A glycine, the first of three in a row, sits in a loop beside an acidic helical face of the bacterial nucleoid-associated protein AQUSIP_14800. With no side chain, it leaves its backbone open to a partner, here an 82-residue helical minibinder. Every structure and outcome below comes from computational prediction, and none has been confirmed by experiment.

Target: MNKPTNDKIGLNEIMKRAQEMQKKLQDIQKQVAEMEITGQSGGGVVKIVMTGQHYAKKVTLDPNLLKEDKSIIEDLIAAAINDATDKIERSLRDKMGGLAGMKMPDGLGDLPK

Starting binder: SLSAAERKEQNARANLKYIFSLVMRGEVDTAADVLRTEFGGDLEWARAFLEKSIRNSELYTPVELEIIRGLLAQVRRDLAAQ

Predicted complex (target, then binder):
Amino acid sequence: MNKPTNDKIGLNEIMKRAQEMQKKLQDIQKQVAEMEITGQSGGGVVKIVMTGQHYAKKVTLDPNLLKEDKSIIEDLIAAAINDATDKIERSLRDKMGGLAGMKMPDGLGDLPK
Amino acid sequence: SLSAAERKEQNARANLKYIFSLVMRGEVDTAADVLRTEFGGDLEWARAFLEKSIRNSELYTPVELEIIRGLLAQVRRDLAAQ
Repeated sequence: MNKPTNDKIGLNEIMKRAQEMQKKLQDIQKQVAEMEITGQSGGGVVKIVMTGQHYAKKVTLDPNLLKEDKSIIEDLIAAAINDATDKIERSLRDKMGGLAGMKMPDGLGDLPK
Repeated sequence: SLSAAERKEQNARANLKYIFSLVMRGEVDTAADVLRTEFGGDLEWARAFLEKSIRNSELYTPVELEIIRGLLAQVRRDLAAQ
């Protein structure tokens, strides 16, 4: 059975790996769209649920927090938003790290750009 | 527009102010819970943050500085127990 030319073997393997990578990226997009991350501050007296797209879904304030000075409450809300943002960014980085483990077979060099 | 390091420090300052309020009201157990929850995930960073706060003593009242010293002592005990 004759092997295809080096160009055809390399192109088929590159196309297969590119399709695998494209599917992985689509899966990551779905995971991000479905993601809900809870940020918190003050030991949990502020909780903010955000989506992977950074929309706020819910803010929950412990009733005991409401007796604090306004500036403390405001600072803790900002801290909870920052906490959720950091968690979303870490989760995305972890999903993208899994993508980085894919390899291309190569008769032609590194992955196409 | 804040870096991740700037946000972490901002969050730490917000939690510290809440701890001050809790301690001044005598809610010391709650303050300890906040310390563990918000600073316990990176005790080396927490120690450095509290040490820096003491070096910037002009930003705090004498009572606040006493609270910071107590928090630092607790973080140092927790580091020694790792």

That glycine is target G42. Binder helix 2 meets its loop through V34, T37 and E38, while N15 and Y18 reach it from helix 1. Helix 1 also runs along the acidic face, pairing R7 with target D86 and E89, K17 with target D75, and R25 with target E68. Each variant is built on the working design, the best so far, and compared with it.

In terms of predicted binding, E38→A is a large step backward. Binder E38 lies against target S41 and G43 and hydrogen-bonds to the backbone of G42 and G43. Alanine's side chain cannot make those bonds, which may be why the variant cannot be placed reliably on the target.

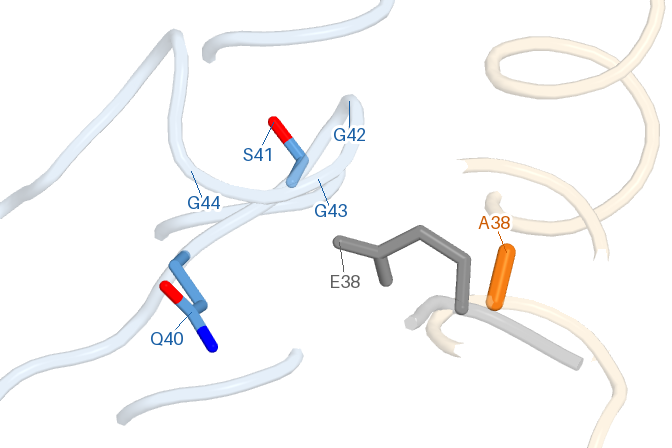
E38→A beside target Q40 to G44, with the old side chain gray, the new one orange and target residues blue. In every panel, a dashed line is a polar contact in that particular model; the text goes by what most predictions agree on, which may be fewer bonds.

If R25→Q + T37→I + R77→A is made, the binder is expected to bind far worse. Binder R25 has a salt bridge to target E68, T37 touches target G43, and R77 in helix 4 has no lasting contact. Losing the bridge is a plausible cause, but the swaps come together and the new complex is too uncertain to inspect.

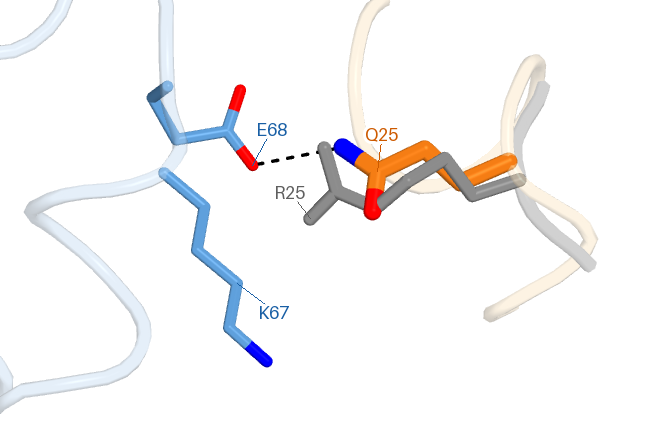
R25→Q beside target K67 and E68.

For modelled binding, N11→M is beneficial, and it enters the working design. The helix 1 asparagine hydrogen-bonds to target N82 and the backbone of A79. Methionine gives up those bonds, still rests on both residues and also reaches target D83. Nearby, binder R7 gains contact with target T85, and binder Q10 meets target A78 and bonds to the backbone of D75. A longer, flexible nonpolar side chain seems to seat the helix better.

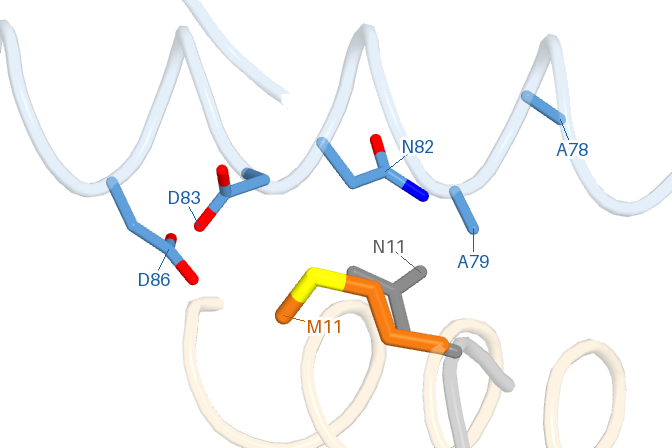
N11→M among target A78, A79, N82, D83 and D86.

Edited by R25→H, the binder is predicted to bind much less strongly. The salt bridge to target E68 disappears, histidine finds no stable partner, and binder Q10 loses a hydrogen bond to the backbone of target A79. Histidine is shorter and mostly neutral, so arginine's reach and charge probably outweigh its closeness to the like charge of target K67.

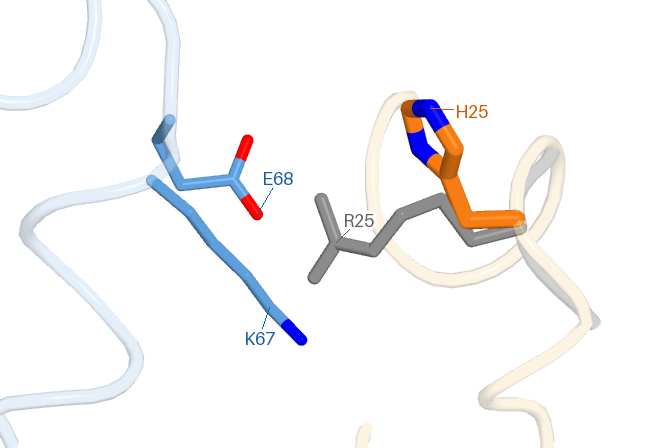
R25→H beside target K67 and E68.

In computed binding, E27→K + T37→I + E64→Q is an improvement, and all three swaps carry forward. Binder loop position 27 loses its salt bridge to target K67, isoleucine rests on target G43 as threonine did, and position 64 in helix 4 stays out of contact. These contacts do not explain the gain or single out a swap. They do show that I37, present in an earlier losing variant, can belong to a better design.

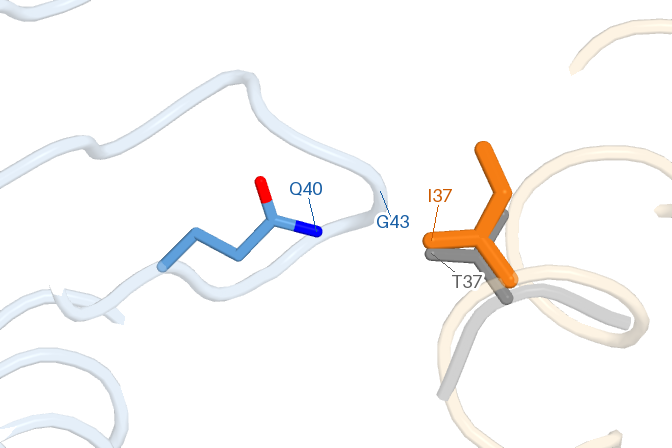
T37→I beside target Q40 and G43.

With L59→E, the binder is expected to bind about equally well. Neither side chain at this binder loop position holds on to the target, so the added charge has no evident partner. The working design keeps L59.

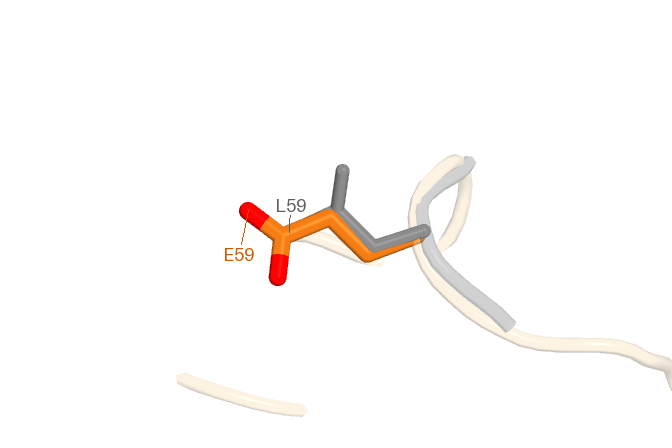
L59→E, with no target residue near enough to draw.

For predicted binding, A4→R + R7→H + V34→H is very harmful. Binder A4 only grazes target D86, and V34 sits on target G42. Binder R7 lies along target N82 and T85 and bridges to D86 and E89. No dependable complex emerges after the swaps; lost charge pairing and crowding at the glycine loop are both possible reasons.

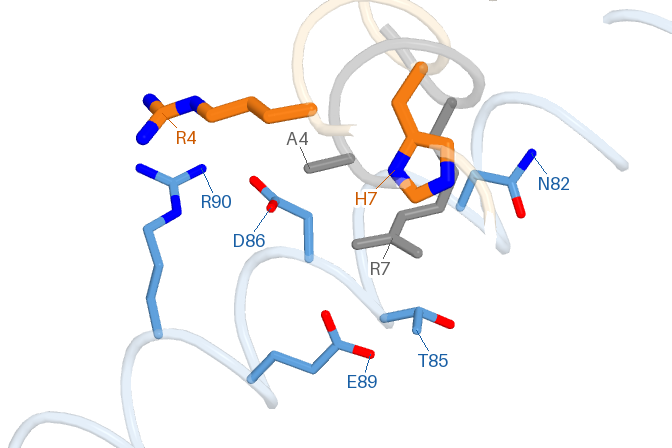
R7→H and A4→R near target N82, T85, D86, E89 and R90.

Carrying Y18→F + S21→H + V34→H, the binder is predicted to bind far less strongly. Binder Y18 nestles among target G42, V45, L65, E68, I72 and L76, a largely nonpolar patch, and binder S21 hydrogen-bonds to target E68. The variant drops the tyrosine hydroxyl and puts rings in place of serine and of the valine over target G42. Its placement is uncertain, and although V34→H recurs, the blame cannot be divided.

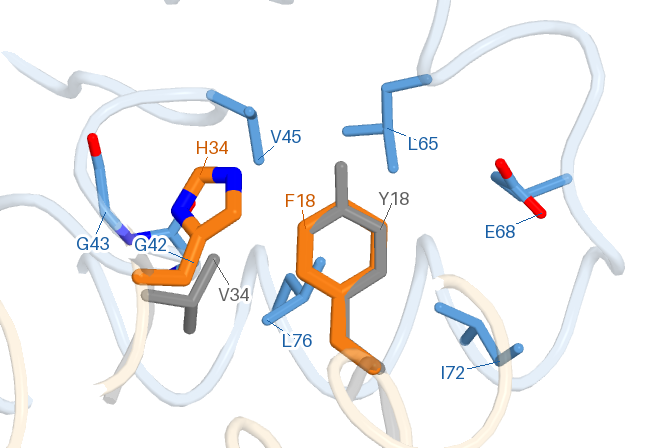
Y18→F and V34→H with target G42, G43, V45, L65, E68, I72 and L76.

In terms of modelled binding, A14→L is a major setback. Binder A14 tucks its methyl group against target D75 and L76, where the helices come close. Leucine probably needs more room than that gap offers, though there is no trustworthy structure to show a clash.

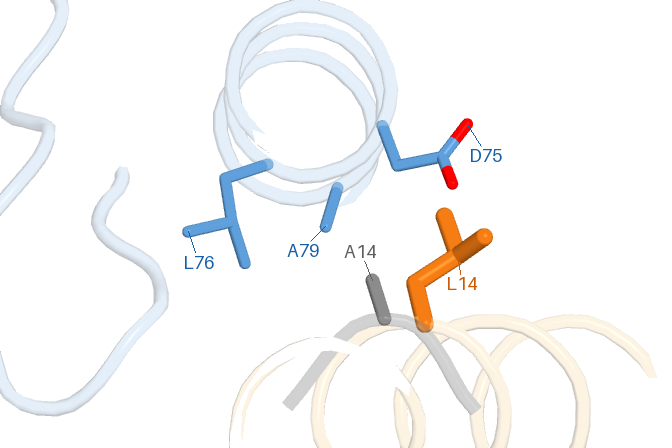
A14→L facing target D75, L76 and A79.

If K17→S is made, the binder is expected to bind about as well as before. Binder K17 hydrogen-bonds to target S71, leans on I72 and forms a salt bridge with D75, whereas serine merely brushes I72. The contacts would suggest a loss, so perhaps they only repay the cost of immobilizing a lysine and stripping its water. K17 stays.

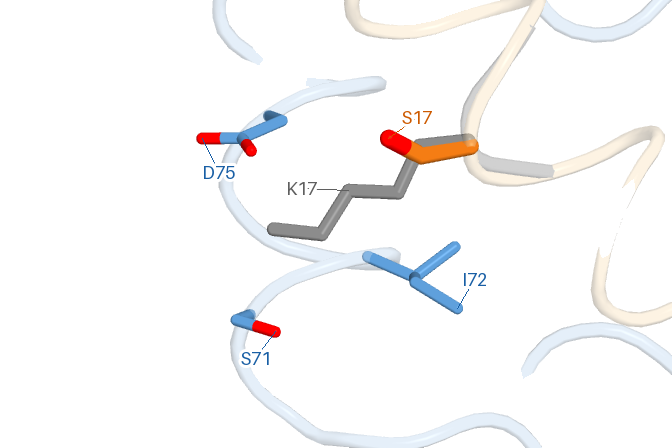
K17→S beside target S71, I72 and D75.

For computed binding, R7→K + S21→N + E38→S is severely harmful. The swaps alter the binder's links to target D86 and E89, to target E68 and to the glycine loop, respectively, and no convincing bound arrangement remains. Lysine keeps the charge but lacks arginine's broad bonding group, and serine at 38 has much less reach than glutamate. Any of the swaps could contribute.

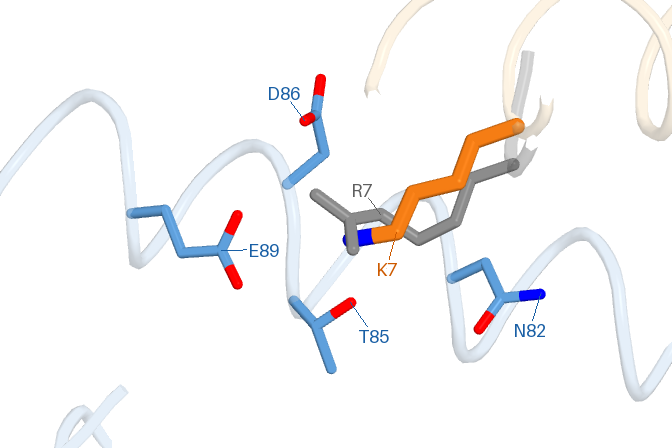
R7→K near target N82, T85, D86 and E89.

Edited by A14→R, the binder is predicted to bind much less strongly. Arginine touches target D75 without forming a salt bridge and loses alanine's contact with L76. Binder M11 now meets target S41, while binder R7 lets go of target N82, T85 and E89. This suggests that bulk at position 14 shifts the helix, which would also fit the leucine result.

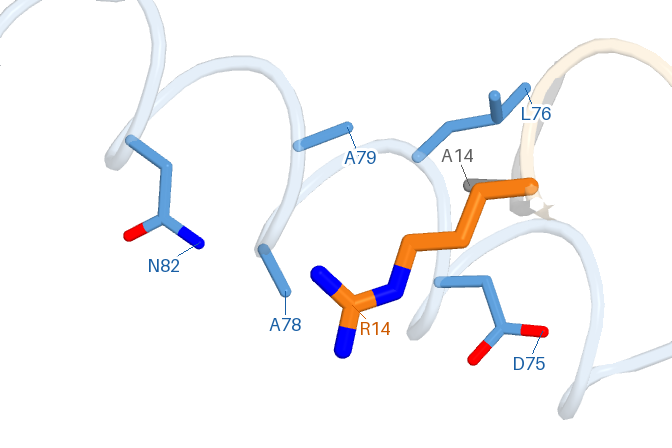
A14→R among target D75, L76, A78, A79 and N82.

In terms of predicted binding, R7→E + L22→Q + E38→N is a large step backward. Binder position 7 turns negative where arginine pairs with target D86 and E89, which should bring repulsion. Asparagine at 38 may be too short to keep glutamate's bonds to target G42 and G43, while binder L22, in helix 1, has only a glancing contact with target E68 to lose. The variant finds no reliable position on the target, and the three effects cannot be separated.

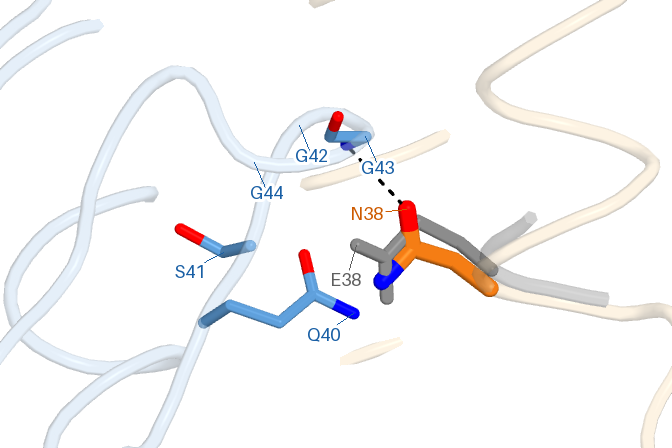
E38→N beside target Q40 to G44.

If Q10→V is made, the binder is expected to bind worse. The helix 1 glutamine lies over target A78 and A79 and hydrogen-bonds to N82 and the backbone of D75. Valine only skims target N82, so both length and a polar tip appear useful here.

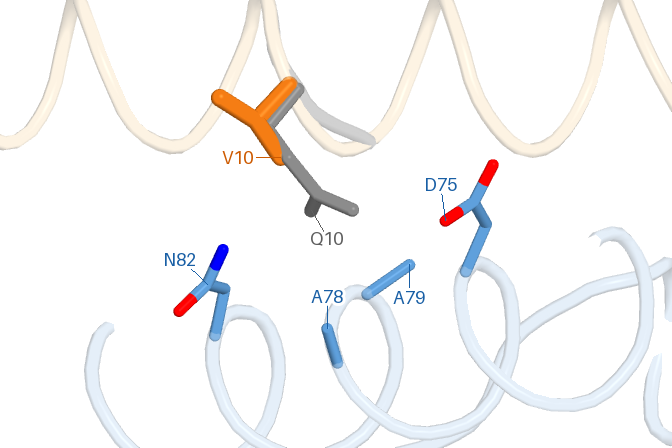
Q10→V beside target D75, A78, A79 and N82.

For modelled binding, V34→R is very harmful. Valine rests on target G42; arginine keeps that contact, adds target G43 and hydrogen-bonds to the G42 backbone. The contacts alone do not explain the drop. A large polar group may be costly in this spot, consistent with both variants containing V34→H.

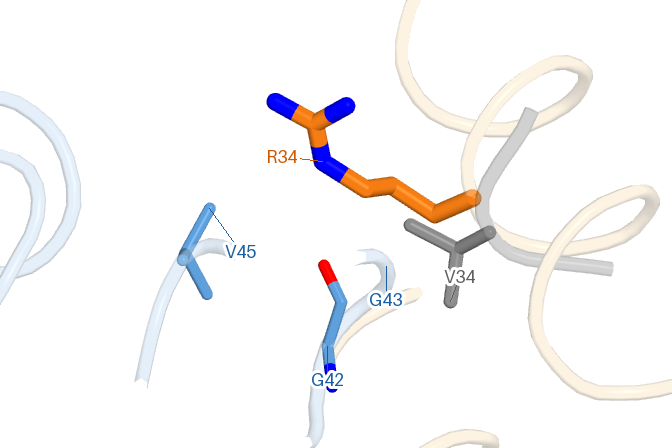
V34→R beside target G42, G43 and V45.

Edited by V63→R, the binder is predicted to bind more strongly, and the swap joins the working design. Neither valine nor arginine at this helix 4 position stays in touch with the target, so no direct contact accounts for the gain. Longer-range attraction to the acidic face or an effect on the binder's own fold is possible, but both are guesses.

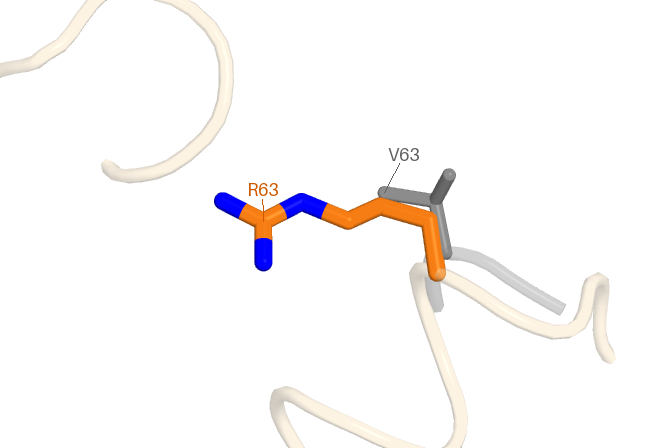
V63→R, with no target residue near enough to draw.

In computed binding, E38→L is a step backward from the working design. Glutamate's contacts with target S41 and G43 and its bonds to the G42 and G43 backbone all go, and leucine makes no lasting contact in their place. As with alanine, the likely problem is a side chain that cannot hydrogen-bond to the loop; bulk alone does not seem to be enough.

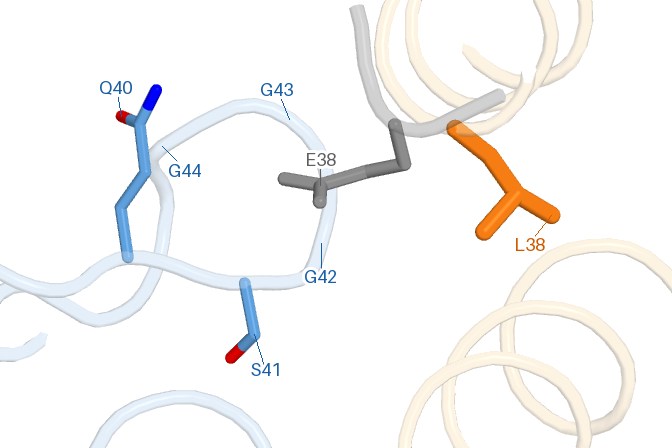
E38→L beside target Q40 to G44.

With A73→E, the binder is expected to bind about equally well. This position in binder helix 4 does not engage the target with either side chain, which fits the lack of effect. The working design keeps A73.

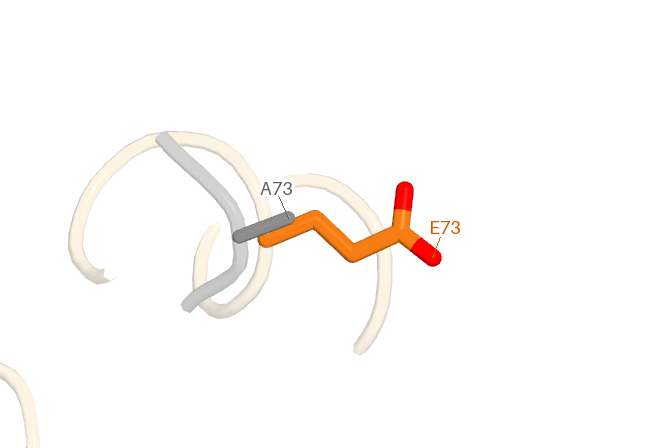
A73→E, with no target residue near enough to draw.

The best design overall carries N11→M + E27→K + T37→I + V63→R + E64→Q. It is predicted to bind far better than the starting binder, and its interface is modelled with confidence.

Final binder: SLSAAERKEQMARANLKYIFSLVMRGKVDTAADVLRIEFGGDLEWARAFLEKSIRNSELYTPRQLEIIRGLLAQVRRDLAAQ

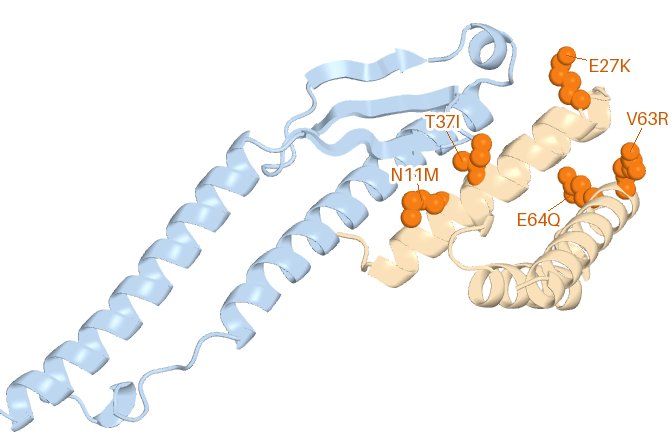
The whole final complex, with the target pale blue, the binder pale orange and the side chains that differ from the start as orange spheres.

The predictions favor a binder that lays helix 1 along the target's acidic face and holds the glycine loop with helix 2. On helix 1, they favor an arginine near each end: R25 for target E68 and R7 for target D86 and E89, although R7 is only ever changed alongside other positions. Between them, they favor a long polar side chain at 10, methionine over asparagine at 11, and a small alanine at 14 against target D75 and L76. Binder Y18 covers the nonpolar patch, N15 bonds to target G42 and S21 to target E68, but none is tested alone. Binder K17 can give way to serine with little predicted change.

On helix 2, the predictions favor glutamate at 38 to bond to the backbone of target G42 and G43, with a compact valine at 34 and isoleucine accepted at 37. They disfavor bulk at 14, large polar groups at 34, valine at 10, and giving up either arginine or E38. Away from the interface, added glutamates make little difference, while both gains involving such positions make the binder more positive, a hint that the contacts cannot confirm.